The starting design was an 86-residue, three-helix minibinder against a diguanylate cyclase from Thermotogales.

Target: MDGFHKLLTGEWVDSITRLPNHEFAKRIVDQLKQSEDLFYLLHVKLKFQASSDDLRNFVLSRVSSVIKHSVRIPKDFVCKMEGNDFCIVLHGIDDKEAKKIASRIKDSLHYLLLTYGSEKIQIDCDIEISTVGGAKDGDRNTL

Starting binder: MSAKEKRDKKKVRAKYKAILLLYDLIEEMRKKFSKEDLIYYGSWGLYYVRQLQKYGKKYLTEEEKKDLKKIEKALEEMLKEAKAKQ

Here is the predicted structure of the unmutated complex.
């Protein structure tokens, strides 16, 4: 059973954040779209200054933890995207709830004060909210 | 089969396949050894397995039902181990 549906590659985890990586995120979202349920995606684009790769990796690791603690458990699914970005898959909620979660993430990152050696790092982000799935034509009016 | 039943079957089968992908992810994560991550993603998987067993039973084959039961047990044992203070 375990090997029955096992993915051919073994690299689904981002080495810096230890979150599912962007390739896994793409696959899981594509699969969930086939359910025709409405999902919200939060695309979190971090904004911060990093003088080194070590500092950047420290920030990404700490931010991933903050994001995981800012979302609903067990319903929300957090992934690492390319660059300094994250994605959160939300389901079973409406637009207002998705905006509330996005606001919570933004606030948590805004108040996060990080120190790396002698450097103090201020973090901000832009969060884009989008929808996937939820075939509108078949969803509400034909039921 | 009615249009509603076809849509419900498609929904259930898509979620089943998503659970298989998640389970493969979790097995890779066991190798990398983070109790917090195992609890987080394992709880996500266990929730969906149980939802599918409850609401999707009608559209799952007997083999898929057995697979879900095996996945459920594996996730429960993993969560028990990850939550234990050792």
């Amino acid at each position: 059973m375990d090997g029955f549906h096992k993915l051919l590659t073994g690299e689904w985890v981002d080495s810096i954040t230890r979150l599912p990586n962007h390739e896994f995120a793409k696959r899981i979202v594509d699969q969930l779209k086939q359910s025709e349920d409405l999902f919200y995606l939060l695309h979190v684009k971090l904004k911060f200054q990093a003088s080194s790769d070590d500092l950047r990796n420290f920030v990404l690791s700490r931010v991933s933890s903050v994001i995981k603690h800012s979302v609903r458990i067990p319903k929300d699914f957090v992934c690492k995207m390319e660059g300094n970005d994250f994605c959160i898959v939300l389901h079973g909620i409406d637009d207002k709830e998705a905006k509330k979660i996005a606001s919570r993430i933004k606030d948590s990152l805004h108040y996060l004060l990080l120190t790396y050696g002698s450097e103090k790092i201020q973090i901000d982000c832009d969060i884009e909210i989008s929808t996937v799935g939820g075939a509108k034509d078949g969803d509400r009016n034909t039921l | 089969m009615s249009a509603k039943e076809k849509r419900d079957k498609k929904k259930v089968r898509a979620k089943y396949k998503a659970i298989l992908l998640l389970y493969d992810l979790i097995e890779e994560m066991r190798k990398k050894f983070s109790k917090e991550d195992l609890i987080y993603y394992g709880s996500w998987g266990l929730y969906y397995v149980r939802q599918l067993q409850k609401y999707g039973k009608k559209y799952l084959t007997e083999e898929e039902k057995k697979d879900l039961k095996k996945i459920e047990k594996a996730l429960e044992e993993m969560l028990k181990e990850a939550k234990a203070k050792q």

Binder helix 1 lay along the target's N-terminal loop and the helix carrying Phe24, Ile28 and Gln31. Helix 2 covered the target from Lys68 to Val78, while helix 3 reached only target Met1. Every structure and outcome here reflects a prediction of the interface, not a laboratory measurement. Each mutant was built on, and compared with, the best design so far, called the template.

## Mutant 1

Alanine went in place of binder Leu21, which rested against target Leu7, Arg27, Ile28 and Gln31. Predicted binding was far weaker, with no reliable placement of the binder. Shortening the side chain probably emptied a hydrophobic space between the target's loop and helix.

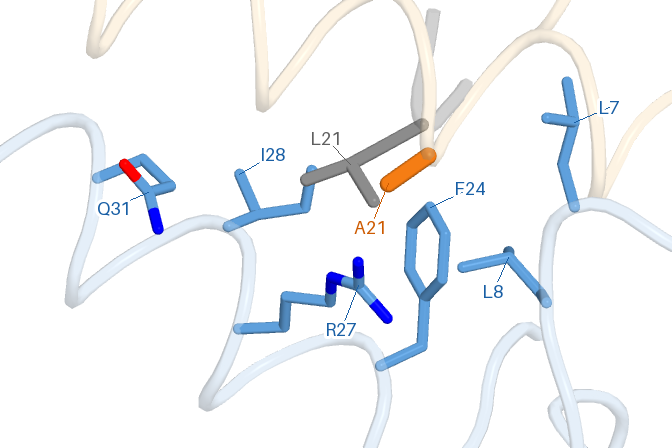
Alanine (orange) in place of Leu21 (gray), with target Leu7, Arg27, Ile28 and Gln31 (blue). In every panel, a dashed line is a polar contact in that particular model; the text counts only contacts that most of the models share.

## Mutant 2

Glutamate took the place of binder Tyr40, which touched target Lys68 and Ile73 and hydrogen-bonded to the Asp76 backbone. This was predicted to destabilize the complex severely. No dependable pose emerged, suggesting that a negative charge near the lysine could not replace the ring's broad surface.

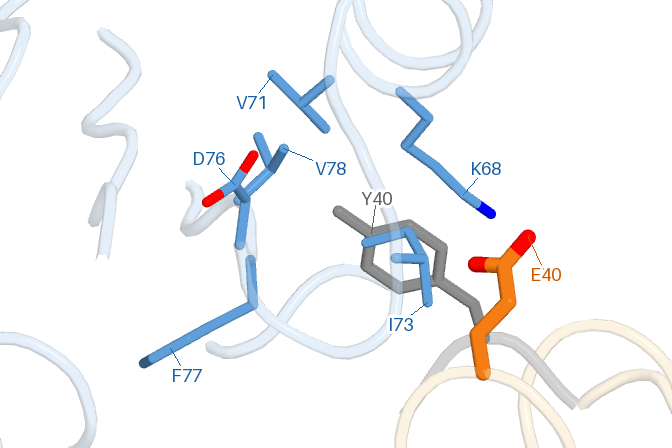
Glutamate in place of Tyr40, near target Lys68, Ile73 and Asp76.

## Mutant 3

Next came aspartate in place of binder Leu21, between target Leu7 and Ile28. Predicted binding was greatly reduced and the pose uncertain. Burying a carboxylate among nonpolar groups likely cost too much desolvation.

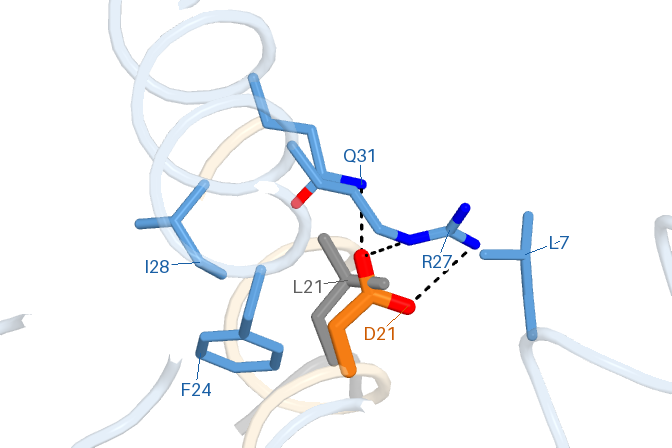
Aspartate in place of Leu21, near target Leu7, Phe24 and Ile28.

## Mutant 4

Helix 2 received glutamate in place of Asp37, the salt-bridge partner of target Lys68. Predicted binding improved, and this became the template. Glu37 kept the bridge and also touched target Arg18, presumably thanks to its extra methylene. Binder Tyr23 gained contact with target Phe4, as did binder Glu28 and Met29 with target Val13.

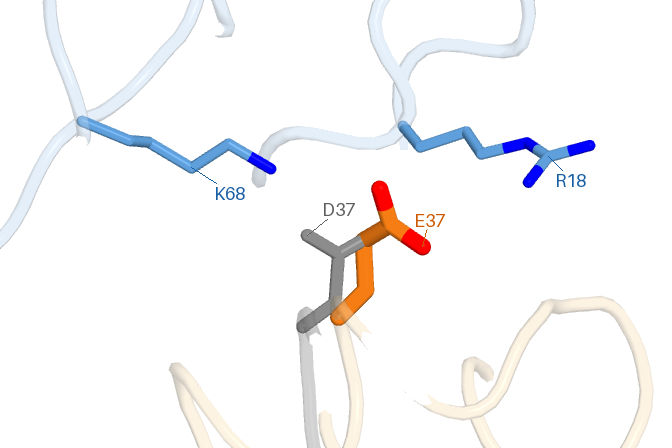
Glutamate in place of Asp37, with target Arg18 and Lys68.

## Mutant 5

Helix 1 received isoleucine in place of Lys17, phenylalanine in place of Leu25 and histidine in place of Met29. On the target, the lysine had touched Gln31, the leucine Trp12, Pro20 and Phe24, and the methionine Val13 and Pro20.

The combination was superior by the score, and all three mutations were carried forward. In a shifted pose, Ile17 still met target Gln31, Phe25 added target Val13 to the leucine's partners, and His29 hydrogen-bonded to the target backbone at Gly10 and Trp12. Fuller packing and polar anchoring may both have helped, but no mutation can be credited individually.

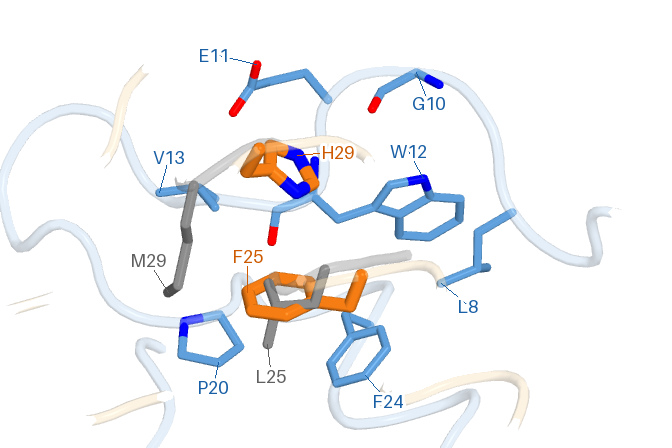
Phenylalanine in place of Leu25 and histidine in place of Met29, with target Gly10, Trp12, Val13 and Pro20.

## Mutant 6

This binder had isoleucine in place of Ala18, glycine in place of Leu21 and valine in place of Ala74. Ala18 had only grazed the target helix and Ala74 target Met1, whereas Leu21 bridged loop and helix. The set was predicted to be highly deleterious and gave no trustworthy pose. Losing Leu21 could suffice as an explanation, though the other mutations were not separated.

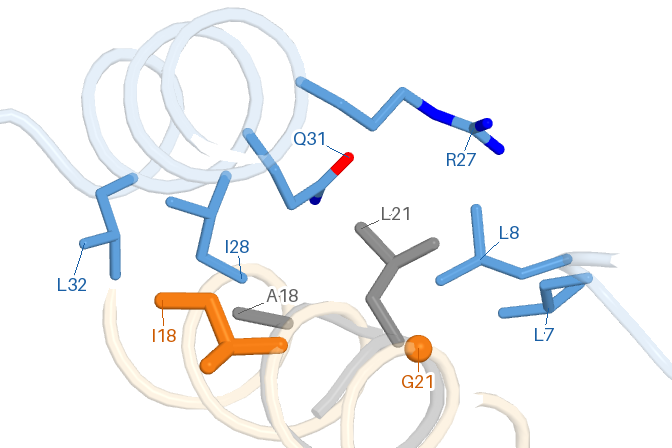
Glycine in place of Leu21 and isoleucine in place of Ala18, overlaid on the template's pose near target Leu7, Ile28 and Leu32.

## Mutant 7

Lysine went in place of binder Asp24, methionine in place of His29 and glutamine in place of Tyr48. All three originals hydrogen-bonded to target backbone: the aspartate at Leu7, the histidine at Gly10 and Trp12, and the tyrosine at Lys75. Predicted binding was much weaker, without a convincing arrangement. Disturbing several backbone anchors together was a plausible cause.

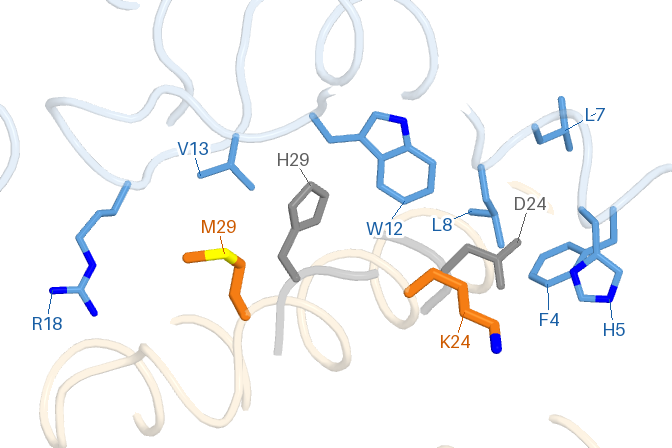
Lysine in place of Asp24 and methionine in place of His29, with target Leu7, Leu8 and Trp12.

## Mutant 8

Helix 3 received glutamate in place of Lys70, which lay against target Met1 and Phe4. Predicted binding was essentially unchanged, so the template stayed. Glu70 made no lasting contact, suggesting that the lysine's contacts mattered little.

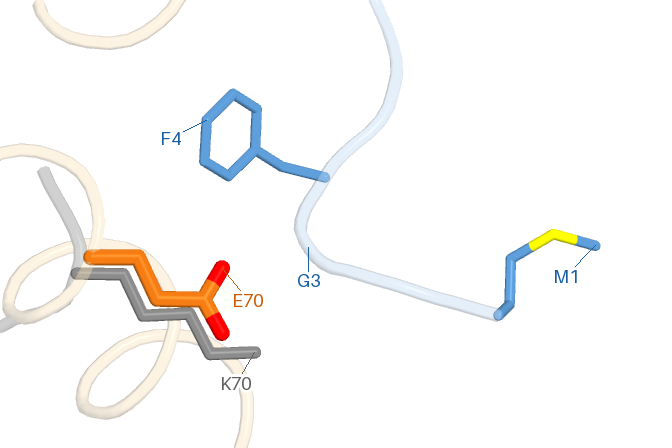
Glutamate in place of Lys70, near target Met1 and Phe4.

## Mutant 9

Glutamate was tried in place of binder Asp24, which touched target Lys6 and Leu8 and bonded to the Leu7 backbone. It was far inferior by the score. Glu24 bonded to the Leu8 backbone instead, and binder Glu28 lost target Thr9 and Gly10. The charge was conserved, so the extra length probably disturbed the fit along this loop.

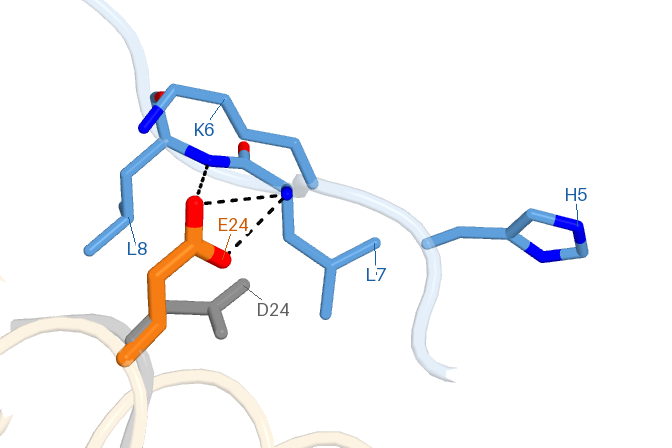
Glutamate in place of Asp24, with target Lys6, Leu7 and Leu8.

## Mutant 10

Phenylalanine stood in place of binder His29, which sat against target Trp12 and Val13 and bonded to the nearby backbone. This was predicted to destabilize the complex greatly, leaving the pose unresolved. Flexible methionine had been accommodated earlier, so the likely problem was a bulky, rigid ring lacking histidine's hydrogen-bonding nitrogens.

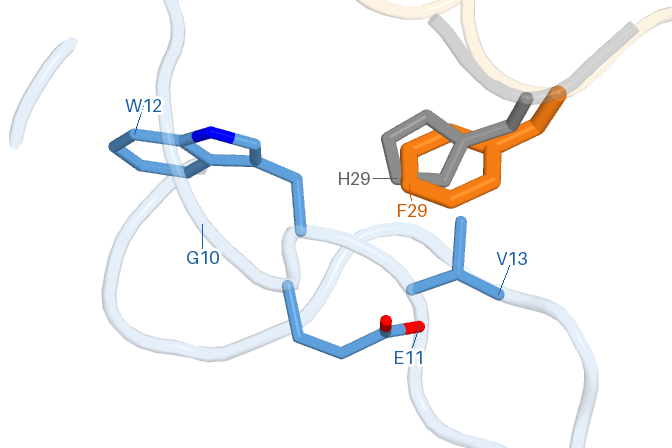
Phenylalanine in place of His29, with target Gly10, Trp12 and Val13.

## Mutant 11

Glutamine went in place of binder Lys70, beside target Met1 and Phe4. The mutation was predicted to be neutral and was not kept. Gln70 still touched Phe4, and the positive charge appeared dispensable.

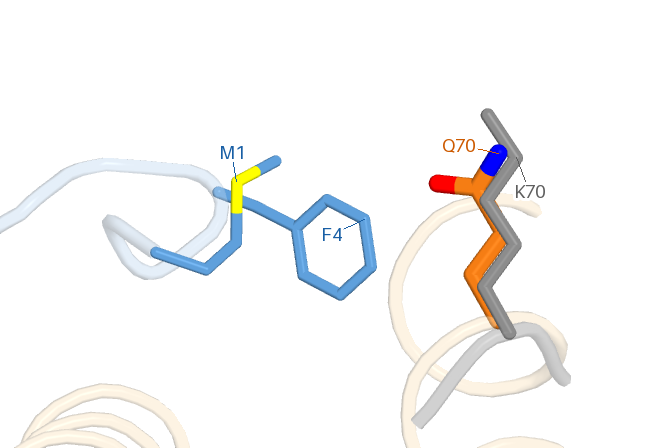
Glutamine in place of Lys70, near target Met1 and Phe4.

## Mutant 12

This binder carried threonine in place of Lys11, valine in place of Leu21 and tyrosine in place of His29. The lysine had touched target Ser35 and Asn141 and paired with Asp139, the leucine had spanned loop and helix, and the histidine had held target Gly10 and Trp12.

Predicted binding was sharply reduced. Thr11 bonded to the target Glu36 backbone, Val21 met the target helix but missed Leu7 and Leu8, and Tyr29 kept the bond to target Trp12 but not Gly10. A looser hold on the loop was a likely shared cause.

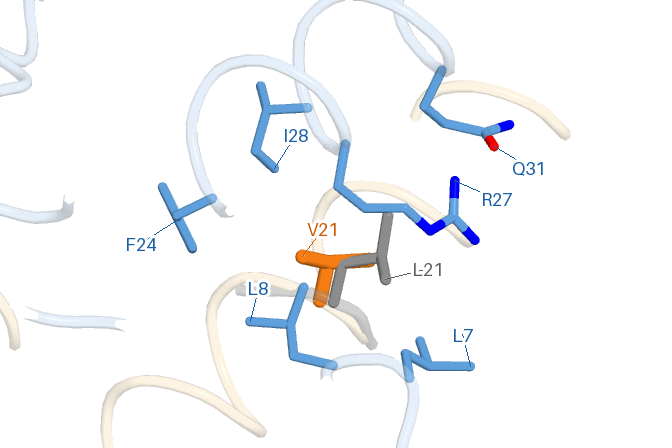
Valine in place of Leu21, with target Leu7, Leu8, Phe24 and Ile28.

## Mutant 13

Helix 1 received leucine in place of Val12, which had no persistent target partner. Predicted binding was weaker. Leu12 found no partner either, and the contacts did not explain the loss.

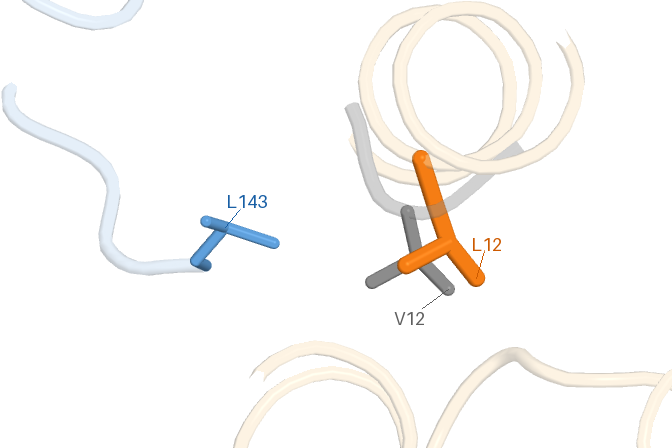
Leucine in place of Val12, with target Leu143.

## Mutant 14

Alanine was put in place of binder Lys70, the neighbor of target Met1 and Phe4. Predicted binding stayed about the same, as did the choice of template. Even alanine touched Phe4, supporting the idea of a permissive edge position.

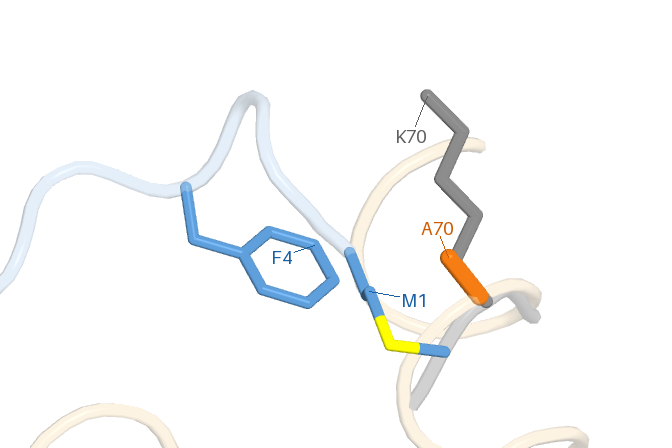
Alanine in place of Lys70, near target Met1 and Phe4.

## Mutant 15

Arginine went in place of binder Lys15, phenylalanine in place of Asp24 and tyrosine in place of Trp44. On the target, the lysine had paired with Asp37, the aspartate had bonded to Leu7, and the tryptophan had leaned on Phe77. Together they were predicted to be strongly deleterious, and no credible pose remained. Position 24 was a reasonable suspect given mutant 9, but was not isolated here.

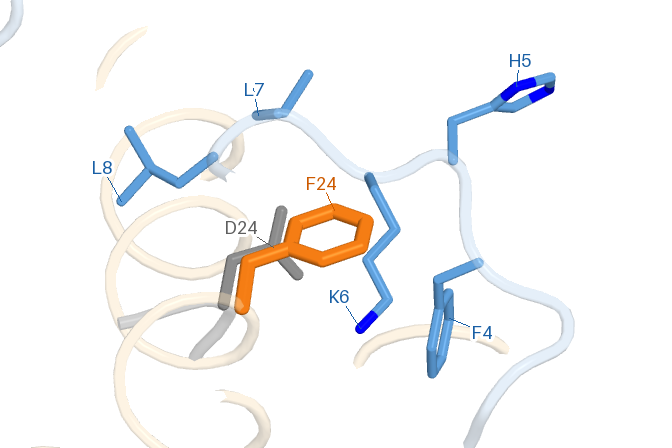
Phenylalanine in place of Asp24, overlaid on the template's pose near target Lys6, Leu7 and Leu8.

## Mutant 16

Isoleucine took the place of binder Leu22, which only brushed target Phe24. Predicted binding was stronger, and the mutation joined the template. Ile22 lightly touched target Phe24 and Ile28, while binder Trp44 gained contact with that phenylalanine. The benefit may have been indirect, with the different branching letting the aromatic rings settle together.

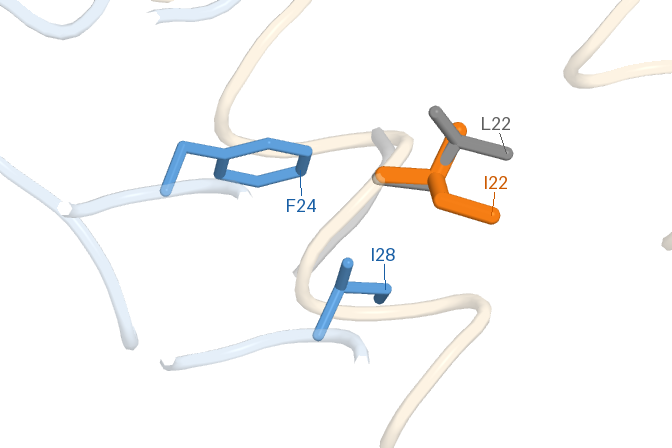
Isoleucine in place of Leu22, with target Phe24 and Ile28.

## Mutant 17

This binder had glutamate in place of Asp24, leucine in place of Lys32 and glutamine in place of Glu64. Asp24 had bonded to the target backbone at Leu7 and Leu8, Lys32 had formed a salt bridge with target Glu11, and Glu64 had no regular partner.

The mutant was inferior by the score. Glu24 retained both backbone bonds and Gln64 stayed unengaged, but Leu32 could not form the bridge, and binder Glu28 lost target Lys6 and Thr9. The longer acid and the missing charge may each have contributed.

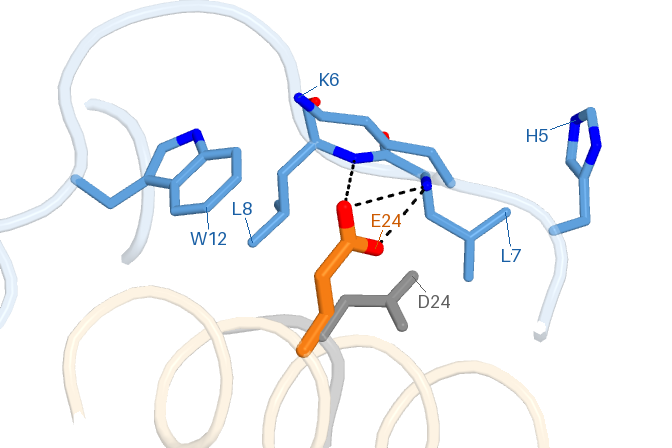
Glutamate in place of Asp24, with target Lys6, Leu7, Leu8 and Trp12.

## What the predictions favored

The best design was mutant 16, carrying Ile17, Ile22, Phe25, His29 and Glu37. It was far superior to the start by the score, with a confidently predicted interface.

Final binder: MSAKEKRDKKKVRAKYIAILLIYDFIEEHRKKFSKEELIYYGSWGLYYVRQLQKYGKKYLTEEEKKDLKKIEKALEEMLKEAKAKQ

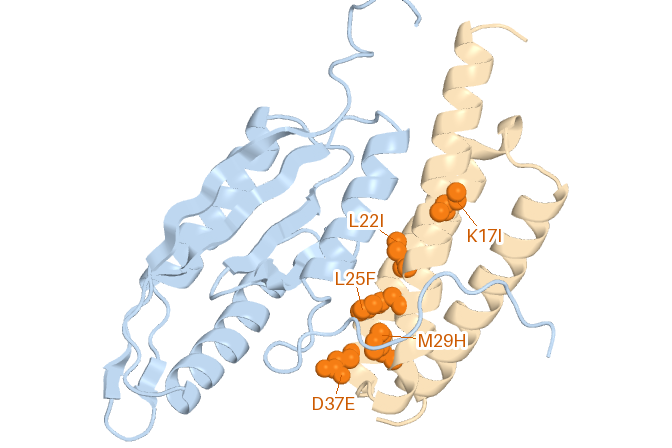
The final complex, with the target pale blue, the binder pale orange and side chains changed from the start as orange spheres.

On binder helix 1, the predictions favored leucine at 21, bridging the target's loop and helix, and isoleucine at 22. They preferred compact hydrogen-bonding residues, Asp24 and His29, against the loop's backbone. Ile17 and Phe25 fitted too, though they were tested only alongside His29. On helix 2, the favored residues were aromatic Tyr40 and the longer acid at 37, with Trp44 against target Phe24 and Phe77. Binder position 70 tolerated every replacement tried.

The changes to avoid, by these predictions, were a smaller or charged residue at binder position 21, a longer one at 24, a larger ring at 29, glutamate at 40 and leucine at 12.